The target is a flavodoxin from Bacillota: MSKSLIVYFSHNKENYFSGNIVNLEKGNVQVIAETLSTMIDADIYQIKEVDAYPFDYHECTKRASDELKNNARPQILDPLESIDEYDTIYLGYPNWWSTMPTIVMTFLESYDFTNKHIYPICSHEGSGMGRSESDLKKLCPNSILHKGLSIHGSHVDGCRQQLERGLGEK

We start from this antibody Fv, with each chain numbered sequentially: VH: QVQLVQSGAEVKKPGASVKVSCKASGYTFDDYAINWVRQAPGQGLEWMGDIITLLDITQYDKKFQGRVTMTRDTSISTAYMELSRLRSDDTAVYYCARNKASPHAVHPLDVWGQGTTVTVSS VL: DIQMTQSPSFLSASVGDRVTITCRASQGIGNELAWYQQKPEKAPKRLIYAASTLQSGVPSRFSGSGSGTEFTLTISSLQPEDFATYYCQQYYNLPLTFGQGTKLEIK

Backbone model:
């Protein structure tokens, strides 16, 4: 039997939400990942940073752009030792400057994804998936990359139906 | 004073390419994306795509994917839009317009250039 | 893609009239709607953003209302300089999309 892993990066604290900057107790990607974990039989793993992202929204977005400019690979706190037992990865991340956060790239470069199925799930506030699917293909060229699912963060409370449609249809 | 100043009118033959420039002044160029919007004679506004100038990241509407290239030169605060394999129905006024750059949200356009008329003669 | 539908497409009115232009989105867009005024041979000018927030320097006779799928631009007392085409625009999702426009002529 195939075994599945839900891997996600999520930033709570100050986020853009429905036209405003608000303090989120639980980030949108975390809500998506936890909802998905009630729908499928999968282990769940949250990517956490060693060097904490700023609380302030504008400082966080600036650090995110600097990380992209510098091709950074931020260090992951308590990384998984292996993903060899999993055939399928559900990868959750926010759109940060038209792609995934570079800490997600740290995760993708740390393991062998050859012949593993990857299902990208991206939260956003209007920008969609950006270039994240293209970046995934570059980072994991020997994986079986599926069409990504984008979820608008302002409607994350209703994400179960979007997940059922997006994943149930393949 | 925030300002976007575009290059002058162009007349082109079908099959040619056109490159329109948009010079920004009065603000921090990298804080904003530059969008390109066109308007055919007597018609409405049509978004073509944008460039996030800070990171040189482009997003194109599917209608123009494969024919449009958006670039920028941060040293002179200038954005460019090149449209290739021109057809008569590409005759339009081409506007640049800025919106605040955001990592995941989209902002409304606030300042527009004066427009550049491109005529594609048959 | 989110389709924006304006009505009416054409409107003729007298100076001093109250004018209402409506804009409907094909899905909920919260308050992420802007209104633009375009005079002949000129670039569009933003009047309103966030559905109801008046751009600095825009006369107070302009107002916007609505949320979700239904939005309204109102000019409370029409002036001769308000002869223009008006566009709504959503910025909830890319691609950015505009209504087809409402041409306002002054009698």
């Amino acid at each position: 039997m195939s075994k599945s892993l839900i891997v996600y990066f999520s930033h709570n604290k100050e986020n853009y939400f429905s036209g405003n900057i608000v303090n989120l107790e639980k980030g949108n990607v975390q809500v998506i990942a936890e909802t998905l974990s009630t729908m499928i039989d999968a282990d769940i793993y949250q990517i956490k940073e060693v060097d904490a992202y700023p609380f302030d929204y504008h400082e966080c977005t600036k650090r995110a752009s600097d990380e992209l400019k510098n091709n950074a690979r931020p260090q992951i706190l308590d990384p998984l030792e292996s993903i060899d037992e999993y055939d399928t990865i559900y990868l959750g991340y926010p759109n940060w400057w038209s792609t995934m956060p570079t800490i997600v790239m740290t995760f993708l470069e740390s393991y062998d994804f050859t012949n593993k199925h990857i299902y990208p799930i991206c939260s956003h506030e209007g920008s969609g998936m950006g270039r994240s699917e293209s970046d995934l293909k570059k980072l994991c060229p020997n994986s079986i990359l599926h069409k990504g699912l984008s979820i608008h963060g302002s409607h994350v409370d209703g994400c179960r139906q979007q997940l059922e449609r997006g994943l149930g249809e393949k | 004073q925030v300002q976007l100043v575009q290059s002058g009118a162009e007349v082109k033959k079908p099959g040619a390419s056109v490159k329109v420039s948009c010079k920004a002044s009065g603000y921090t160029f990298d804080d904003y994306a530059i969008n390109w919007v066109r308007q055919a004679p007597g018609q409405g506004l049509e978004w073509m795509g944008d460039i996030i100038t800070l990171l040189d990241i482009t997003q194109y509407d599917k209608k123009f994917q494969g024919r449009v290239t958006m670039t920028r030169d941060t040293s002179i605060s200038t954005a460019y839009m090149e449209l290739s394999r021109l057809r008569s129905d590409d005759t339009a006024v081409y506007y640049c317009a800025r919106n605040k750059a955001s990592p995941h949200a989209v902002h409304p356009l606030d300042v527009w250039g004066q427009g550049t008329t491109v005529t594609v003669s048959s | 893609d989110i389709q924006m539908t304006q009505s009416p497409s054409f409107l003729s009115a007298s100076v001093g009239d109250r004018v209402t232009i409506t804009c409907r989105a094909s899905q909920g867009i919260g308050n992420e709607l802007a209104w633009y005024q375009q005079k002949p041979e000129k670039a569009p000018k933003r009047l309103i953003y966030a559905a109801s927030t008046l751009q600095s320097g825009v006369p107070s006779r302009f107002s916007g209302s609505g949320s979700g799928t239904e939005f309204t631009l109102t000019i409370s007392s029409l002036q001769p300089e308000d002869f223009a085409t008006y566009y709504c625009q959503q910025y909830y999702n890319l691609p950015l999309t505009f209504g087809q426009g409402t041409k306002l002529e002054i009698k």

The structures and binding effects described here all come from computation, not measurement.

## Variant 1: heavy 104 and 106

We begin with heavy H104M+V106K, and computed binding hardly moves. Methionine keeps the histidine's backbone hydrogen bond to target E125 and reaches W96, but loses the bonds to G126 and S127. Lysine gives up the valine's contact with target G126. Meanwhile, light Y92 adds a hydrogen bond to target H152, so gains may offset losses. The starting design remains our baseline.

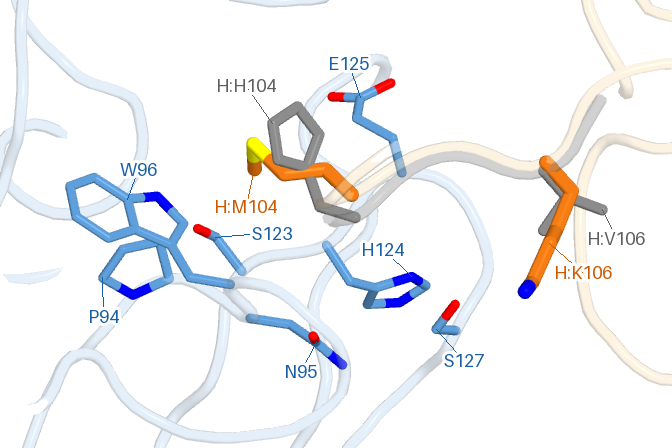
Heavy H104M+V106K near target W96, E125 and S127, with old side chains gray, new ones orange and target residues blue. In every panel, a dashed line is a polar contact in that particular model; only those that persist from model to model count as bonds in the text.

## Variant 2: heavy 105 and 106

Heavy A105T+V106I ranks level with the baseline. Both side chains grow a little: threonine still meets target Y16 and adds E125, while isoleucine stays against G126. Next door, heavy H104 trades a hydrogen bond with target G126 for one with W96. We keep neither change.

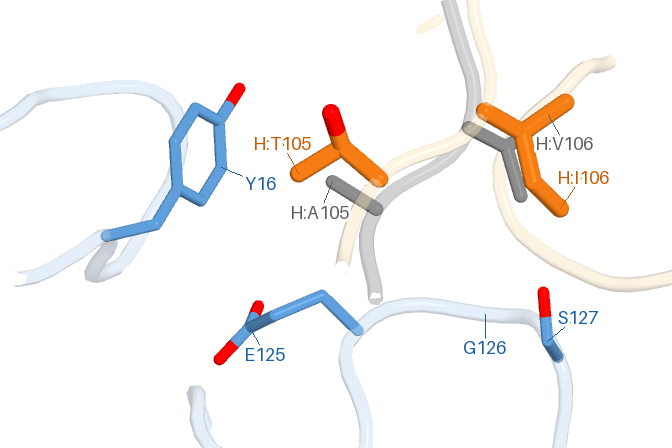
Heavy A105T+V106I beside target Y16, E125 and G126.

## Variant 3: heavy 103 and light 92

With heavy P103V + light Y92L, computed binding goes down. Valine preserves the proline's contacts with target T61, W96 and W97 and picks up Y57, which heavy H104 releases. Leucine stays against target H152 but, having no ring or hydroxyl, loses the packing and hydrogen bond with H155. The light chain shows the clearer loss, though either change could be responsible.

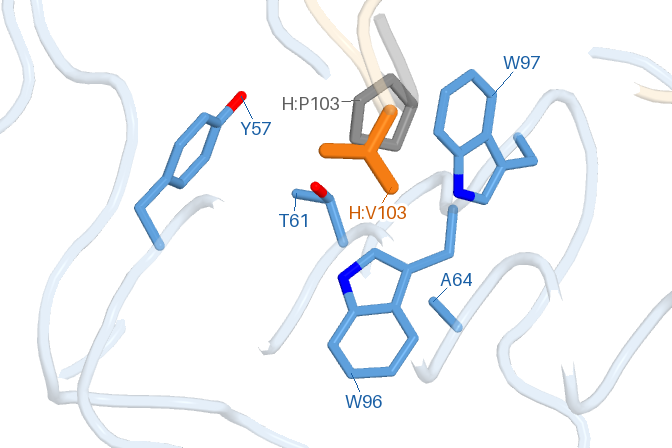
Heavy P103V among target Y57, T61, W96 and W97.

## Variant 4: heavy 52 and light 92

Heavy I52V + light Y92S is computed to be unfavorable. Valine still reaches target W97, although nearby heavy L54 leaves target K69. Serine retains only the backbone hydrogen bond to target H152. I would infer that light 92 contributes through its side chain, but we have not changed it alone.

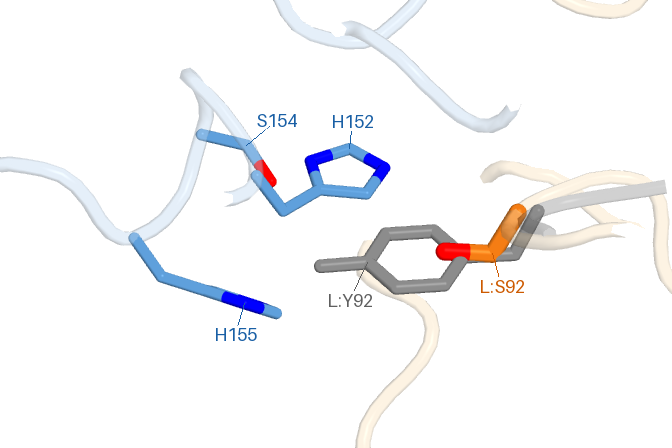
Light Y92S facing target H152, S154 and H155.

## Variant 5: heavy 100 and 104

Next comes heavy K100P+H104N, which ranks better. Asparagine keeps the backbone hydrogen bonds to target E125, G126 and S127. It leaves target Y16 and Y57, meets H124 and bonds to the backbone of N95. Neither residue at heavy 100 makes lasting contact with the target, so any help from proline may come from stiffening the CDR-H3 loop. Both changes enter the baseline.

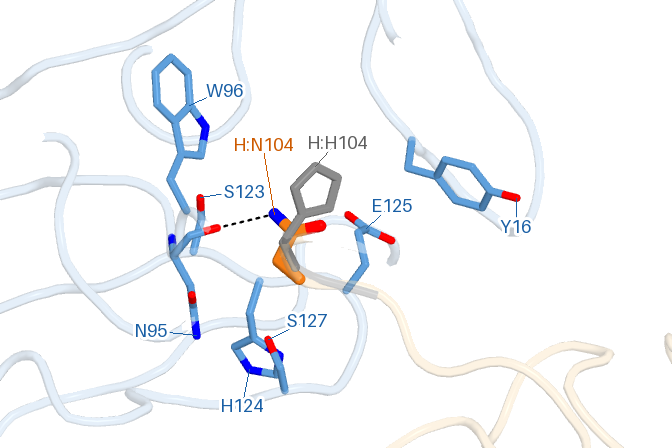
Heavy H104N with target Y16, N95, H124 and E125.

## Variant 6: heavy 102 and 105

Heavy S102T+A105T ranks worse than this baseline. Threonine at heavy 102 only grazes target Y57 and W97, as serine does. At heavy 105, threonine again adds target E125 to the Y16 contact. The contacts do not explain the drop, and we set the pair aside.

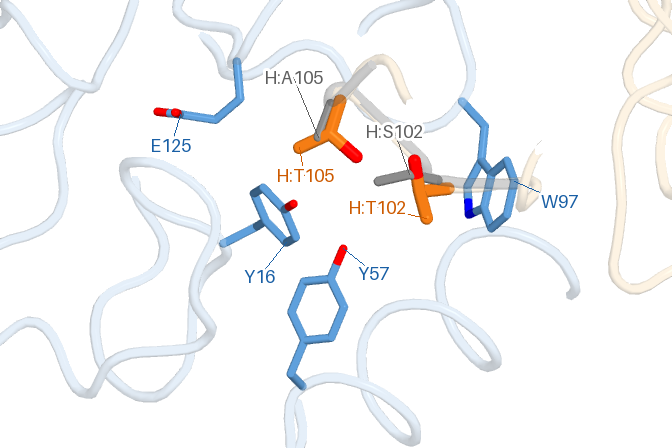
Heavy S102T+A105T near target Y16, Y57, W97 and E125.

## Variant 7: heavy 52 and 55

In CDR-H2, heavy I52L+L55Q leaves computed binding about the same. Both positions still rest against target W97. Glutamine exchanges the leucine's packing against target S65 and K69 for a hydrogen bond to S65, plausibly an even trade. The baseline stands.

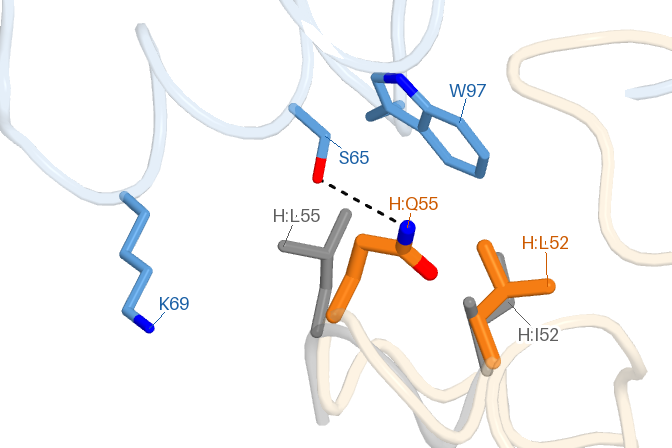
Heavy I52L+L55Q alongside target S65, K69 and W97.

## Variant 8: heavy 103 and 104

Now take heavy P103M+N104S, which is computed to be favorable. Methionine, flexible and nonpolar, keeps the proline's contacts with target T61, W96 and W97, including the backbone bond to W97. Serine sheds the asparagine's hydrogen bonds and only brushes the surface. Further away, heavy Q59 bonds to target S98, and heavy I57 shifts from target S98 to R131.

These contacts give no clear reason for the gain, but they suggest that the bonds from heavy 104 to target E125 through S127 are dispensable. We carry both changes forward.

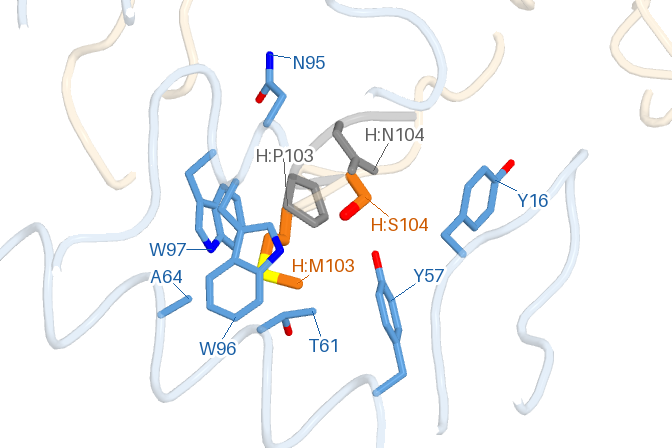
Heavy P103M+N104S amid target Y57, T61, N95, W96 and W97.

## Variant 9: heavy 102 and 105

When we make heavy S102E+A105G, computed binding goes up. The longer glutamate reaches where serine scarcely does, lying against target Y16 and Y57 and hydrogen bonding to Y57. Glycine largely withdraws from target Y16, perhaps giving the loop room to settle. Notice the neighbors, too: heavy M103 now meets target Y57, while heavy S104 bonds to that tyrosine and contacts target Y16. This becomes the baseline.

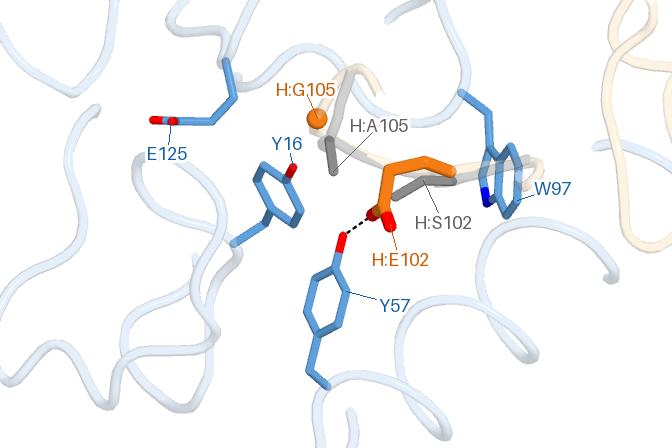
Heavy S102E+A105G with target Y16, Y57, W97 and E125.

## Variant 10: heavy 103 and 105

Heavy M103D+G105Y ranks worse. Aspartate keeps the methionine's contacts and even bonds to target Y57, but placing a charge beside W96 and W97 is probably costly. Tyrosine spreads over target Y16, G19 and E125, where glycine makes little contact. Heavy S104 loses its hold on both target tyrosines, and heavy E102 no longer lies against target Y57. The added contacts may displace more useful ones.

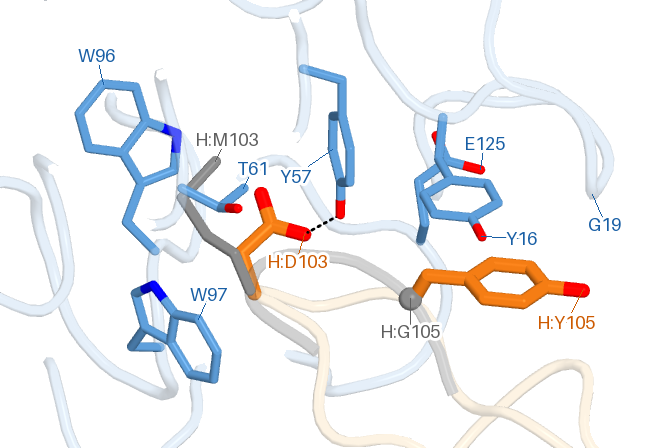
Heavy M103D+G105Y among target Y16, G19, Y57, W96 and W97.

## Variant 11: heavy 102 and 105

With heavy E102S+G105P, computed binding goes down. Returning to serine removes the glutamate's contacts with target Y16 and Y57. Proline meets target Y16 but restricts a backbone that glycine leaves flexible. Heavy M103 and S104 also lose their tyrosine contacts, suggesting that this stretch works as a unit. We stay with the baseline.

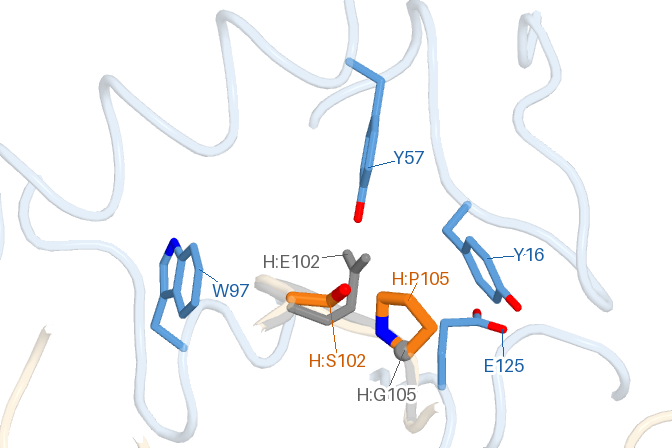
Heavy E102S+G105P beside target Y16, Y57 and W97.

## Variant 12: heavy 103 and 104

Heavy M103P+S104D is computed to be strongly unfavorable. Both positions let go of target Y57. Aspartate also leaves target Y16 and restores the backbone bonds to E125, G126 and S127. Earlier baselines have those same bonds with histidine or asparagine, so I suspect repulsion between aspartate and target E125. Hydrogen bonds from heavy Q59 to target S98 and from light Y92 to target H152 are lost as well.

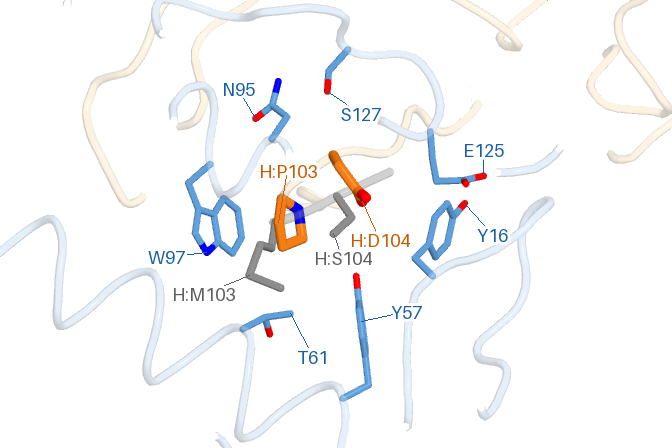
Heavy M103P+S104D near target Y16, Y57, W97, E125 and S127.

## Variant 13: light 92 and 94

For light Y92N+L94R, the ranking is essentially unchanged. Asparagine maintains the tyrosine's packing and hydrogen bonds with target H152 but drops the bonds to S154 and H155. Arginine keeps the backbone bond to target G126 and replaces the leucine's packing against S127 with a hydrogen bond. That, and a new bond from light E32 to target Y16, may compensate. Neither change is adopted.

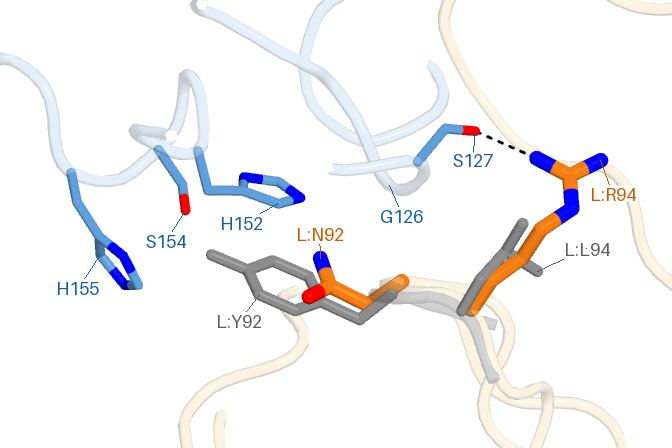
Light Y92N+L94R facing target G126, S127, H152, S154 and H155.

## Variant 14: heavy 57 and 107

Heavy I57H+H107L is computed to be neutral. Histidine preserves the contact with target R131 and bonds to S98 and the backbone of W97. However, heavy Q59 loses its own bond to target S98, so one partner may simply replace another. Heavy 107 only skims target Y16 either way, and the baseline holds.

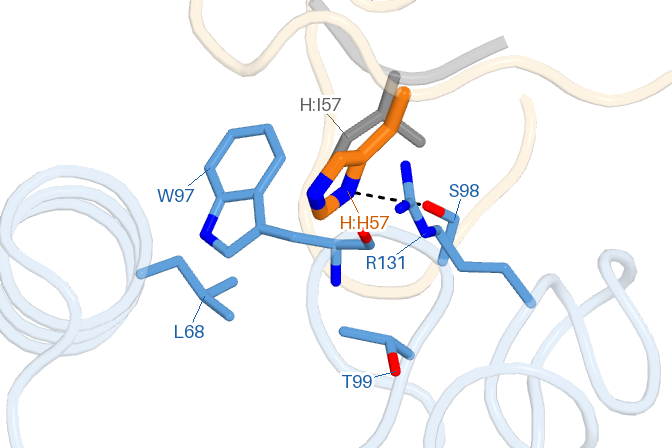
Heavy I57H next to target W97, S98 and R131.

## What this target asks of a binder

Our best design is variant 9, which ranks far better than the start and carries heavy K100P+S102E+P103M+H104S+A105G: VH: QVQLVQSGAEVKKPGASVKVSCKASGYTFDDYAINWVRQAPGQGLEWMGDIITLLDITQYDKKFQGRVTMTRDTSISTAYMELSRLRSDDTAVYYCARNPAEMSGVHPLDVWGQGTTVTVSS VL: DIQMTQSPSFLSASVGDRVTITCRASQGIGNELAWYQQKPEKAPKRLIYAASTLQSGVPSRFSGSGSGTEFTLTISSLQPEDFATYYCQQYYNLPLTFGQGTKLEIK

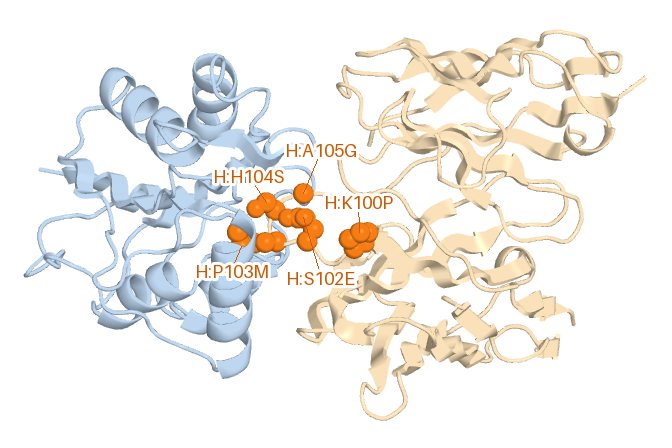
The whole final complex, with the target pale blue, the binder pale orange and side chains that differ from the start as orange spheres.

Because the changes come in pairs, preferences at single positions remain inferences. The predictions favor a CDR-H3 that engages the target's aromatic residues. That means glutamate at heavy 102 to reach target Y16 and Y57, nonpolar methionine at heavy 103 against target T61, W96 and W97, and small, polar serine at heavy 104 bonding to target Y57. Heavy P100 and G105 may help shape this loop.

Around it, heavy I52 and L55 cover target W97, heavy I57 meets target R131, and heavy Q59 bonds to target S98, with some substitution tolerated in this region. At light 92, the predictions favor a side chain that both rests against and hydrogen bonds to target H152, while light 94 holds target G126 through its backbone.

They argue against aspartate at heavy 103 or 104, and against leucine or serine at light 92. No variant that enlarges heavy 105 improves computed binding. Above all, they disfavor adding contacts at the expense of those with target Y16 and Y57.